Scientist: The target is the small subunit of a phage terminase from Bacillales, or possibly one domain of it: MAKEKKMSFDERRKQEEQKLWEALAELSDNKKKVVEKTVIDAAFKSVQLEDLHAVIEAEGVVEEYQNGSNQSGRKVSSNVQVYNSMDKSYQSQVKILLDALPKDVIKDDDDGFDDFVADK

The starting design is an 81-residue minibinder: SEEEERLLEKIVEAIKKGDRKAFKDAAAALVRYAKEESGGNIFVDKDRLWAAVAALIKKYADPKERSRFYAKLYYTMVKNQ

Folding the sequences together gives this model.
Amino acid sequence: MAKEKKMSFDERRKQEEQKLWEALAELSDNKKKVVEKTVIDAAFKSVQLEDLHAVIEAEGVVEEYQNGSNQSGRKVSSNVQVYNSMDKSYQSQVKILLDALPKDVIKDDDDGFDDFVADK
Amino acid sequence: SEEEERLLEKIVEAIKKGDRKAFKDAAAALVRYAKEESGGNIFVDKDRLWAAVAALIKKYADPKERSRFYAKLYYTMVKNQ
């Protein structure tokens, strides 16, 4: 059975957590404890967004809508709606995590990072 | 591809200089290039690009500065997703 050995959702999530912990290595031990759940949540969203992206590619951004036998039409895919909402939440969590780093780790003169953090 | 190799060379130069702005700019260009080559799907290359650039950070960055480069890389990949 020559098949693809596919990483599970949990394996991909833990891999993403590791990337975040590498980026957050300069956090104090207390801050690491404070943000631990956010790291787990952000990693979950990152993996879920990847899977949703694949589904959206296959199914399109507009879906046929049927509400009972008498009502049908086209609307924005429910997967696209979830993707957009989760992406906003994911971006916000990443901002929170990176804002927790000491300023000398992230803030350098004029590198555009402040724009990311300050953008509202 | 030749463009990826060129951008990776710029990333190595930036890492060796400790120039996080040049690193961010080159990494962003690499991510955007890969996204365009994948028809707008960053997830096709995201893990591969992370692994490649993270290996360069590990190899060339001062150990005290590695997390700074990892933070910039993570930020850059999320921002250009």

Where do they meet?

Colleague: The binder's third and fourth helices lie against a helical surface of the target, including Lys19, Ala23, His53, Tyr90 and Val94. Its second helix reaches the acidic stretch around target Asp108 and Asp111. All the structures and effects here are computed predictions, judged at the interface, and none is measured.

Scientist: The starting design is the current lead. If we changed its Asn41 to His and Ser67 to Lys, would predicted binding suffer?

Colleague: Yes, badly. In the loop before helix 3, Asn41 hydrogen-bonds to target His53 and Glu57, while histidine finds no steady partner. On helix 4, Lys67 rests against target Ala25 and Glu26 but loses serine's hydrogen bond to Glu26. Either loss could matter.

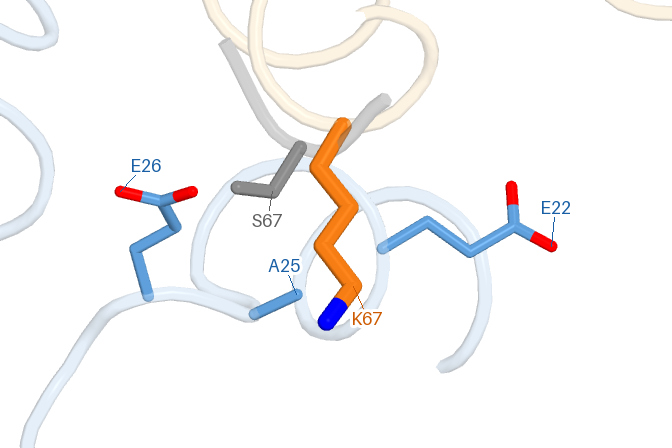
Ser67 to Lys near target Glu22, Ala25 and Glu26, with the old side chain gray, the new one orange and target residues blue. Throughout, dashed lines are the polar contacts of just the one model drawn; the text goes by what most predictions agree on, which may be fewer bonds.

Scientist: Tell me what Lys21 to His with Trp50 to Asp does to predicted affinity.

Colleague: Lowers it sharply, and the variant cannot be placed with confidence. Lys21, on helix 2, has no steady contact to lose. Trp50, on helix 3, lies against target Lys19, so removing its broad ring is the likelier cause.

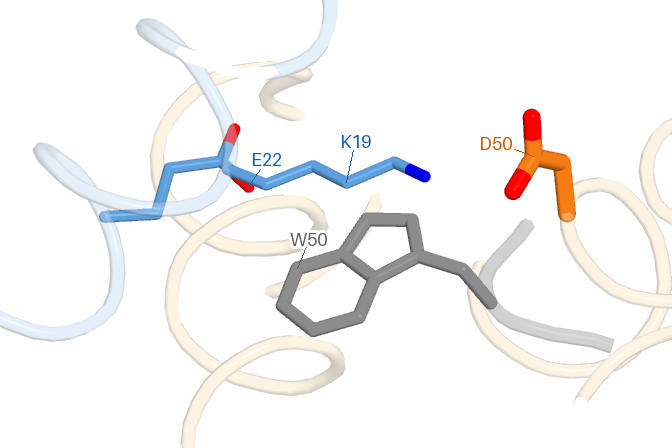
Trp50 to Asp, overlaid on the earlier pose, near target Lys19 and Glu22.

Scientist: Up, down or flat: how do Phe43 to His and Tyr74 to Phe affect modelled binding?

Colleague: Down. On helix 3, His43 gains a hydrogen bond to target Tyr83 but gives up packing against Leu49. On helix 4, Phe74 keeps much of tyrosine's packing but, lacking the hydroxyl, loses its hydrogen bonds to target Glu16 and Tyr90.

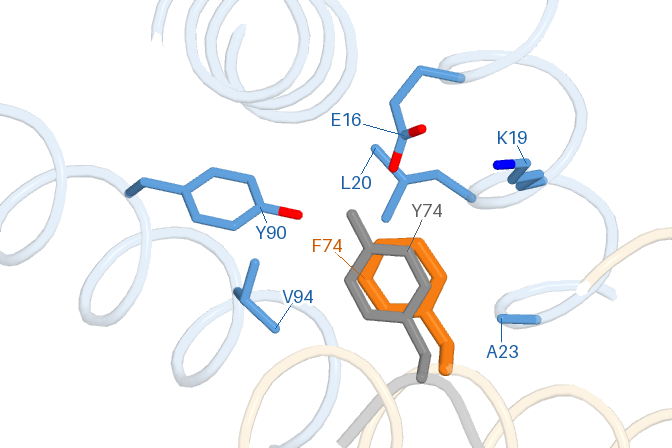
Tyr74 to Phe among target Glu16, Lys19, Leu20, Ala23, Tyr90 and Val94.

Scientist: With Tyr75 to Gln and Lys79 to Ile, would binding be expected to suffer?

Colleague: No, it would hold steady. Both are on helix 4. Gln75 keeps touching target Leu98 and trades Phe113 for Ile106, while neither residue at 79 makes steady contact. The ring at 75 looks dispensable.

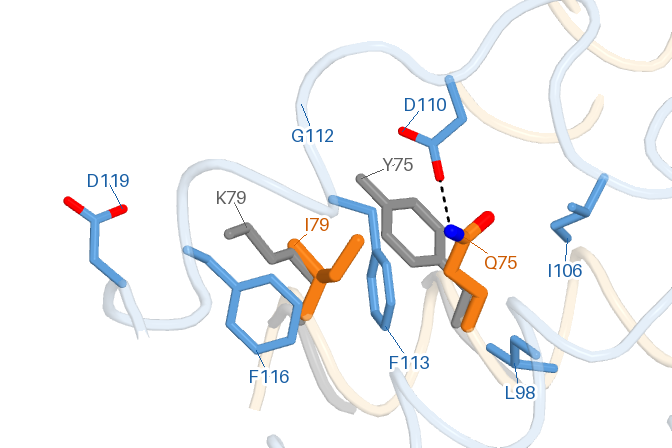
Tyr75 to Gln and Lys79 to Ile near target Leu98, Ile106, Phe113 and Phe116.

Scientist: What do Asp47 to Thr and Lys79 to Tyr do to computed affinity?

Colleague: Leave it about unchanged, though the pose shifts. Asp47, on helix 3, forms a salt bridge with target Lys19 but sits near the like charges of Glu16 and Glu50. Threonine removes both attraction and repulsion, which may cancel. Tyr79 reaches target Lys95.

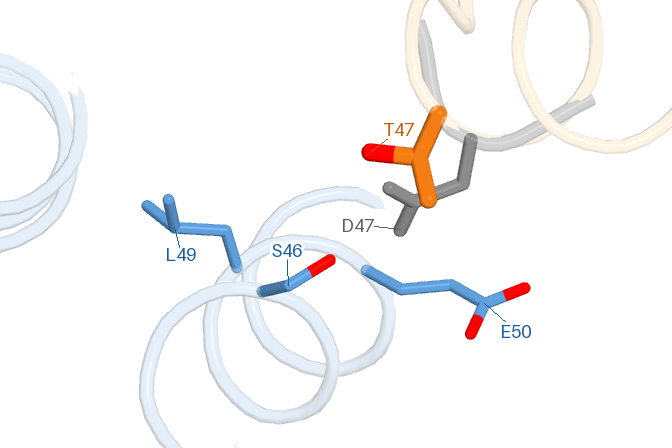
Asp47 to Thr near target Ser46, Leu49 and Glu50, with the old binder overlaid on the new pose.

Scientist: Is the prediction up, down or flat for Lys46 to Arg with Gln81 to Val?

Colleague: Far down. On helix 3, Lys46 hydrogen-bonds to target Ser46, whereas arginine pairs with Asp87 in a shifted pose. Val81, at the binder's end, loses glutamine's faint contacts. A new salt bridge need not improve the overall fit.

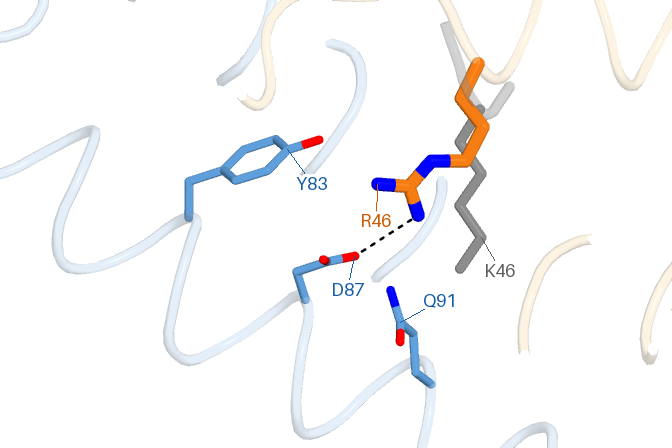
Lys46 to Arg near target Tyr83, Asp87 and Gln91, with the old binder overlaid on the new pose.

Scientist: Would Trp50 to Tyr with Tyr74 to Phe hurt predicted binding?

Colleague: Yes, severely, leaving no reliable pose. Both original rings lie against target Lys19. Shrinking one while removing the other's hydroxyl may undo that patch, even though both stay aromatic.

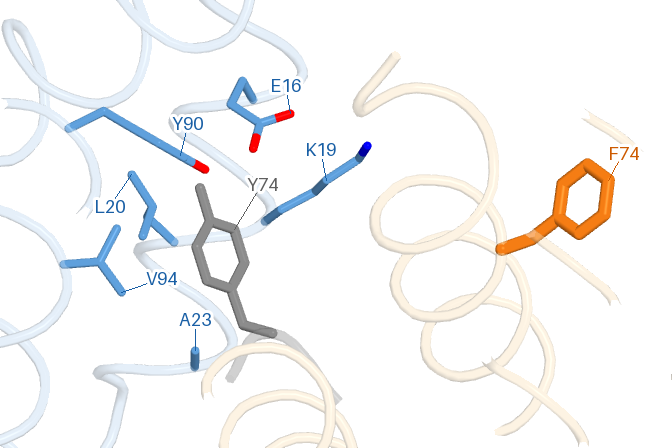
Tyr74 to Phe, overlaid on the earlier pose, near target Glu16, Lys19 and Tyr90.

Scientist: Tell me what Asn41 to Thr with Tyr70 to Asn does to modelled affinity.

Colleague: Lowers it. Thr41 still touches target His53 but loses the hydrogen bonds to it and Glu57. On helix 4, Tyr70 covers target Glu22 and Ala23, while the smaller asparagine reaches only Glu22.

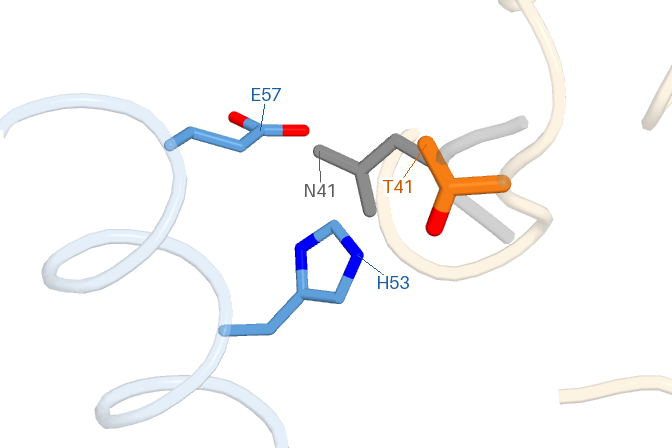
Asn41 to Thr beside target His53 and Glu57.

Scientist: Up, down or flat for predicted binding with Glu65 to Leu and Tyr75 to Ala?

Colleague: Up, and this becomes the current lead. Position 65, on helix 4, has no steady target contact either way. Ala75 only grazes target Leu98 and Phe116, where tyrosine presses on Leu98 and Phe113. The contacts don't explain the gain, though less bulk might let the target settle closer.

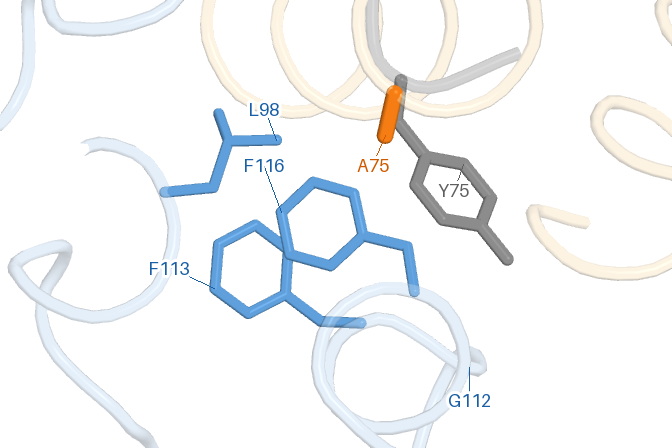
Tyr75 to Ala near target Leu98, Gly112, Phe113 and Phe116.

Scientist: If that lead took Phe43 to Tyr and Lys72 to Arg, would computed binding suffer?

Colleague: No, it would stay about level. Tyr43 exchanges packing on target Leu49 for a hydrogen bond to Tyr83. On helix 4, Lys72 only brushes the target, while arginine pairs with Asp111, lies against Phe113 and hydrogen-bonds to Val105's backbone. Those additions bring no net gain here.

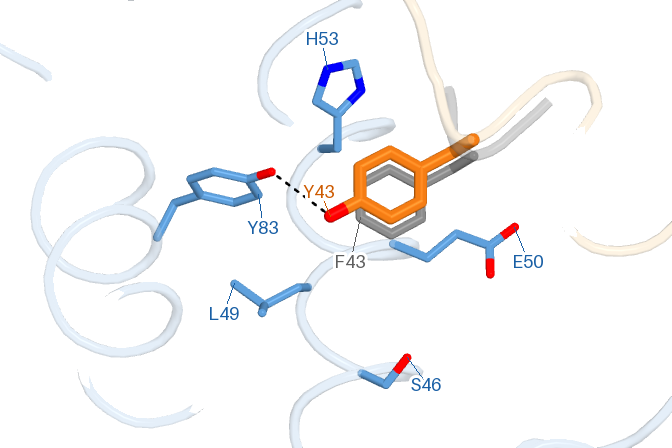
Phe43 to Tyr among target Leu49, Glu50, His53 and Tyr83.

Scientist: What do Ser67 to Arg and Ala71 to Ile do to predicted affinity?

Colleague: Lower it greatly. Arg67 trades the hydrogen bond to target Glu26 for one to Glu22's backbone. A turn along helix 4, Ile71 adds contact with target Leu101, but binder Tyr70 comes off Glu22. The larger side chains may crowd a close fit around target Ala23.

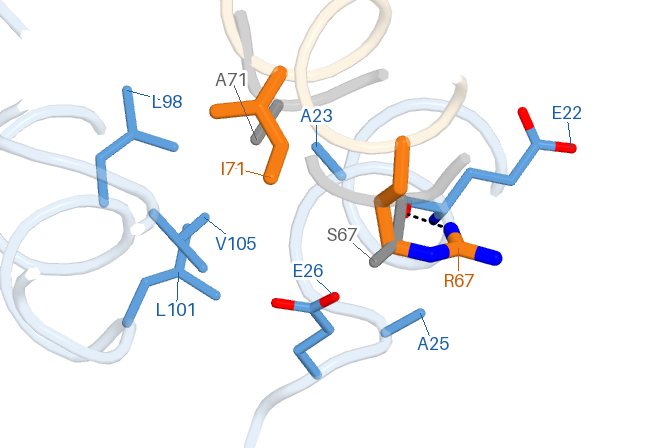
Ser67 to Arg and Ala71 to Ile near target Glu22, Ala23, Glu26 and Leu101.

Scientist: Is modelled binding up, down or flat with Ser67 to Arg and Ala75 to Trp?

Colleague: Down steeply, although Arg67 forms a salt bridge with target Glu26 and Trp75 lies against Val94, Lys95 and Leu98. I suspect excess bulk at one or both positions.

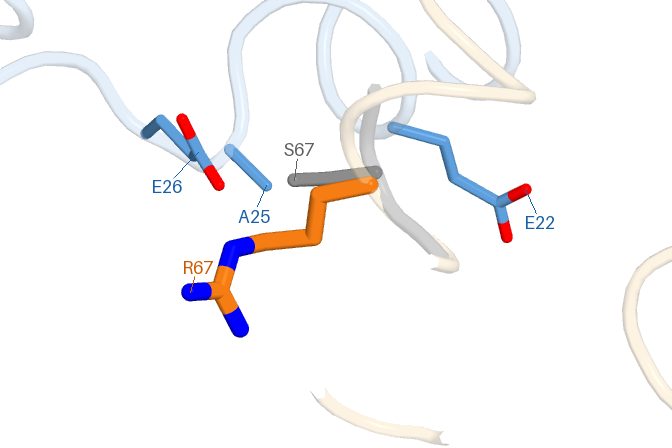
Ser67 to Arg near target Glu22, Ala25 and Glu26.

Scientist: Would Phe43 to Met with Ser67 to Phe weaken predicted binding?

Colleague: Yes, greatly. The pose shifts, putting Phe67 against target Leu20, Ala23 and Val94. Met43 has no steady contact, and binder Asn41 and Lys46 lose their hydrogen bonds to target Glu57 and Ser46. Every larger residue tried at 67 accompanies a steep drop, though always alongside another substitution.

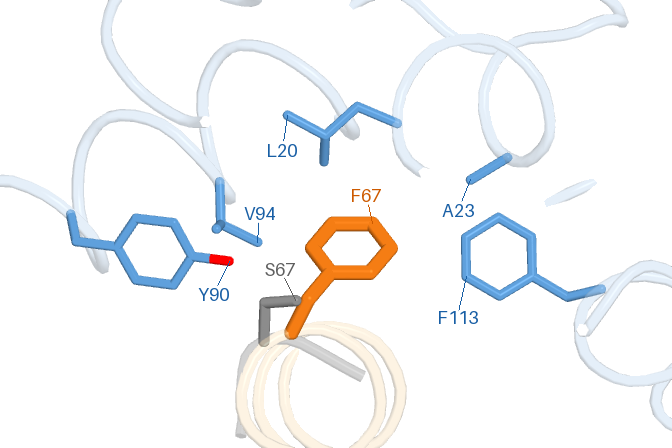
Ser67 to Phe near target Leu20, Ala23 and Val94, with the old binder overlaid on the new pose.

Scientist: Tell me what Arg20 to Ala with Gln81 to Asn does to expected affinity.

Colleague: Lowers it. On helix 2, Arg20 only skims target Asp111, and alanine touches Ile106 instead. Asn81 loses glutamine's light contacts around target Tyr90. These small changes explain little, though a positive charge may suit the acidic stretch.

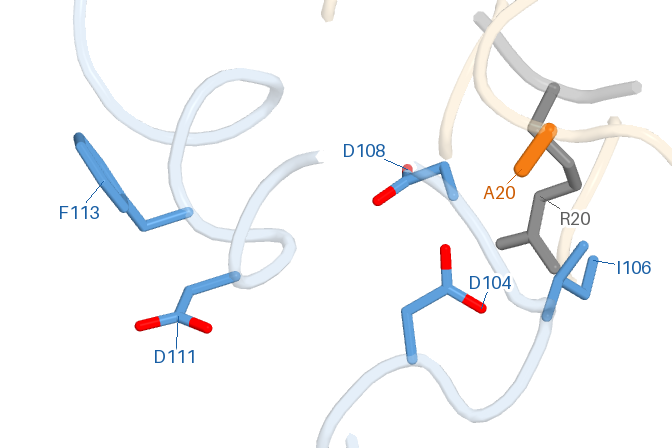
Arg20 to Ala near target Ile106, Asp108 and Asp111.

Scientist: Up, down or flat in the prediction for Phe43 to Tyr with Val78 to Arg?

Colleague: Down. Tyr43 keeps its packing and bonds to target Tyr83, but binder Lys46 loses its bond to target Ser46. On helix 4, Arg78 gains a hydrogen bond to target Gln91 yet gives up valine's packing on Tyr90. Since Tyr43 appears in a neutral trial, suspicion falls on putting arginine in this nonpolar spot.

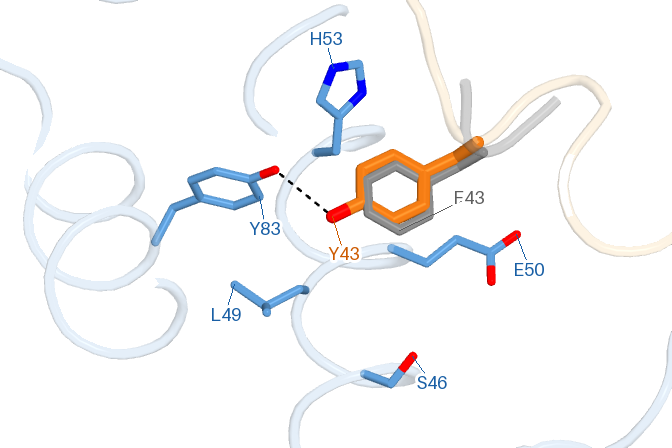
Phe43 to Tyr beside target Leu49, Glu50, His53 and Tyr83.

Scientist: If we made Lys24 to Phe and Lys72 to Arg, would modelled binding suffer?

Colleague: No, it would improve, and both carry forward in the current lead. On helix 2, Lys24 hardly reaches the target, whereas phenylalanine lies against Gly112 and Phe113. Arg72 again pairs with target Asp111 and touches Phe113, which binder Ala71 now meets too. Arg72 brings no gain alongside Tyr43, so Phe24 or the combination may be responsible.

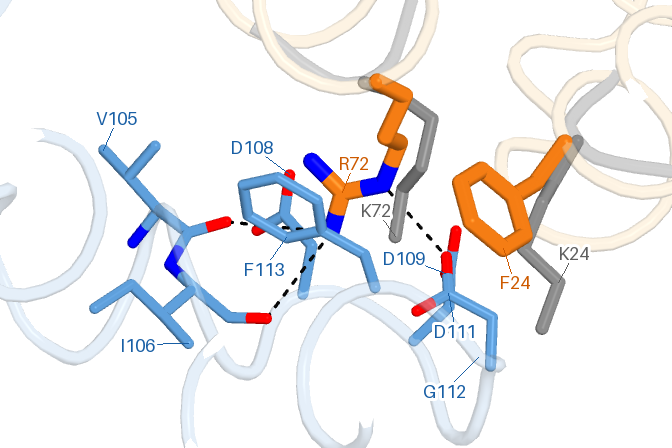
Lys72 to Arg and Lys24 to Phe near target Asp111, Gly112 and Phe113.

Scientist: What do Arg68 to Phe and Lys79 to Val do to computed affinity?

Colleague: Lower it sharply. Arg68, on helix 4, bridges target Glu26 and Asp108. Phenylalanine loses both salt bridges, and binder Phe24 comes off target Phe113. Val79 touches target Phe116 as lysine does, so the lost charge at 68 is the likelier cause.

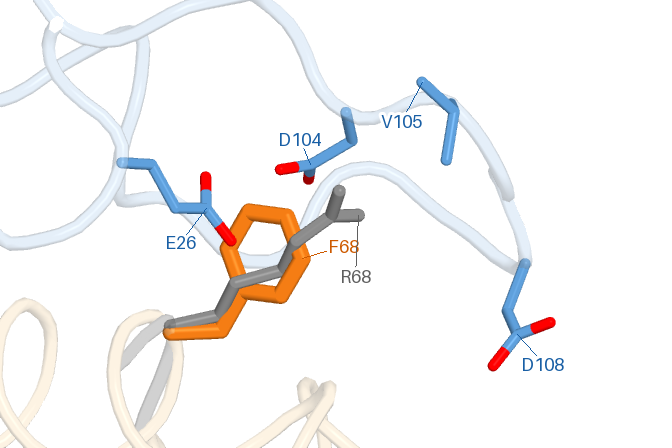
Arg68 to Phe near target Glu26, Asp104, Val105 and Asp108.

Scientist: Up, down or flat for predicted binding with Ala28 to Lys and Thr76 to Val?

Colleague: Up, giving a new current lead. Neither original makes steady contact, but Lys28 on helix 2 and Val76 on helix 4 both meet target Phe116. Binder Phe24 joins them, and Lys79 hydrogen-bonds to Phe116's backbone. Lysine's hydrocarbon stem and valine's methyl groups plausibly help enclose the ring.

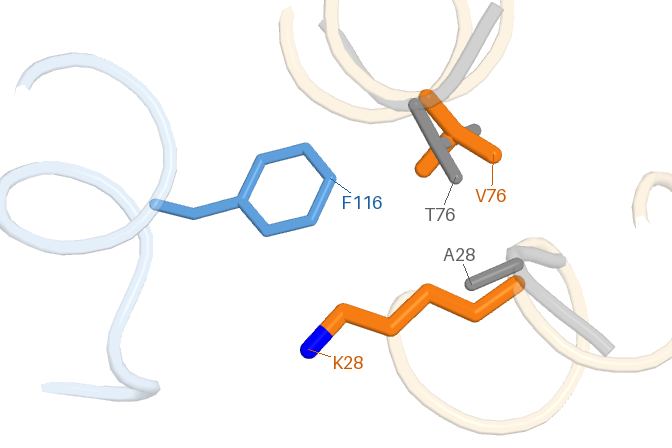
Ala28 to Lys and Thr76 to Val beside target Phe116.

Scientist: Would Trp50 to Gln with Tyr70 to Arg hurt expected binding?

Colleague: Yes, heavily. Gln50 scarcely touches target Lys19, and binder Asp47 loses its salt bridge to that lysine. Arg70 still covers target Glu22 and Ala23, which points toward the missing tryptophan without proving it.

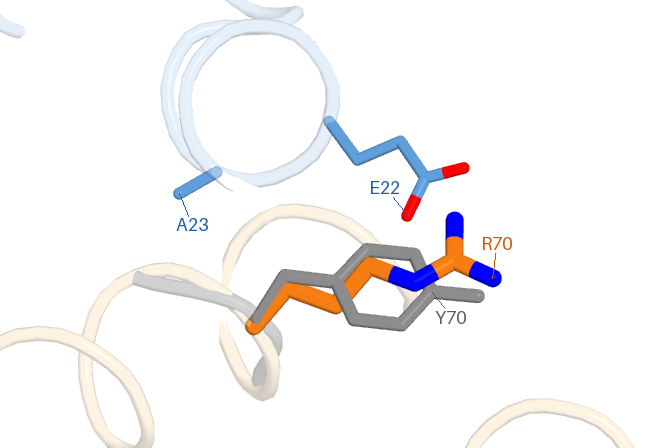
Tyr70 to Arg beside target Glu22 and Ala23.

Scientist: Which design comes out best overall?

Colleague: The one with Lys24 to Phe, Ala28 to Lys, Glu65 to Leu, Lys72 to Arg, Tyr75 to Ala and Thr76 to Val. It is predicted to bind far better than the start, with a confidently modelled interface: SEEEERLLEKIVEAIKKGDRKAFFDAAKALVRYAKEESGGNIFVDKDRLWAAVAALIKKYADPKLRSRFYARLYAVMVKNQ

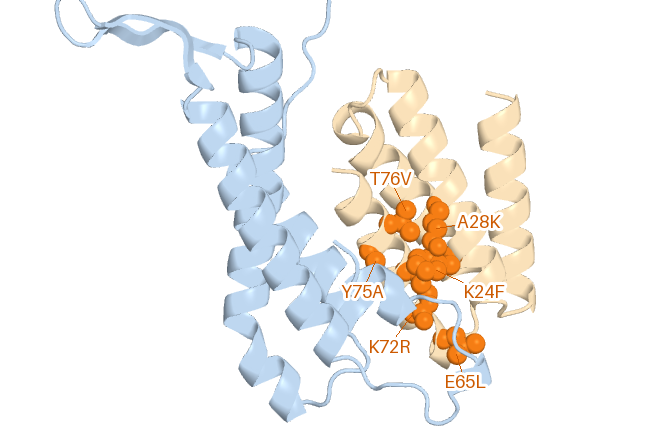
The whole final complex, with the target pale blue, the binder pale orange and side chains that differ from the start as orange spheres.

Scientist: What does this target want from a binder?

Colleague: The predictions favor keeping binder Trp50 against target Lys19, Tyr74 bonded to Glu16 and Tyr90, Tyr70 over Ala23, and compact, nonpolar Val78 against Tyr90 and Val94. Near target His53 they favor Asn41 and a phenylalanine or tyrosine at 43, with binder Lys46 reaching target Ser46.

They also favor enclosing target Phe113 and Phe116 with binder Phe24, Val76, a small Ala75 and the stem of Lys28, while Arg68 and Arg72 meet target Glu26 and Asp111.

Because substitutions come in pairs, individual roles remain inferences. Still, the predictions argue against adding bulk at binder positions 67, 71 and 75, replacing Trp50, removing Tyr74's hydroxyl or losing Arg68's charge.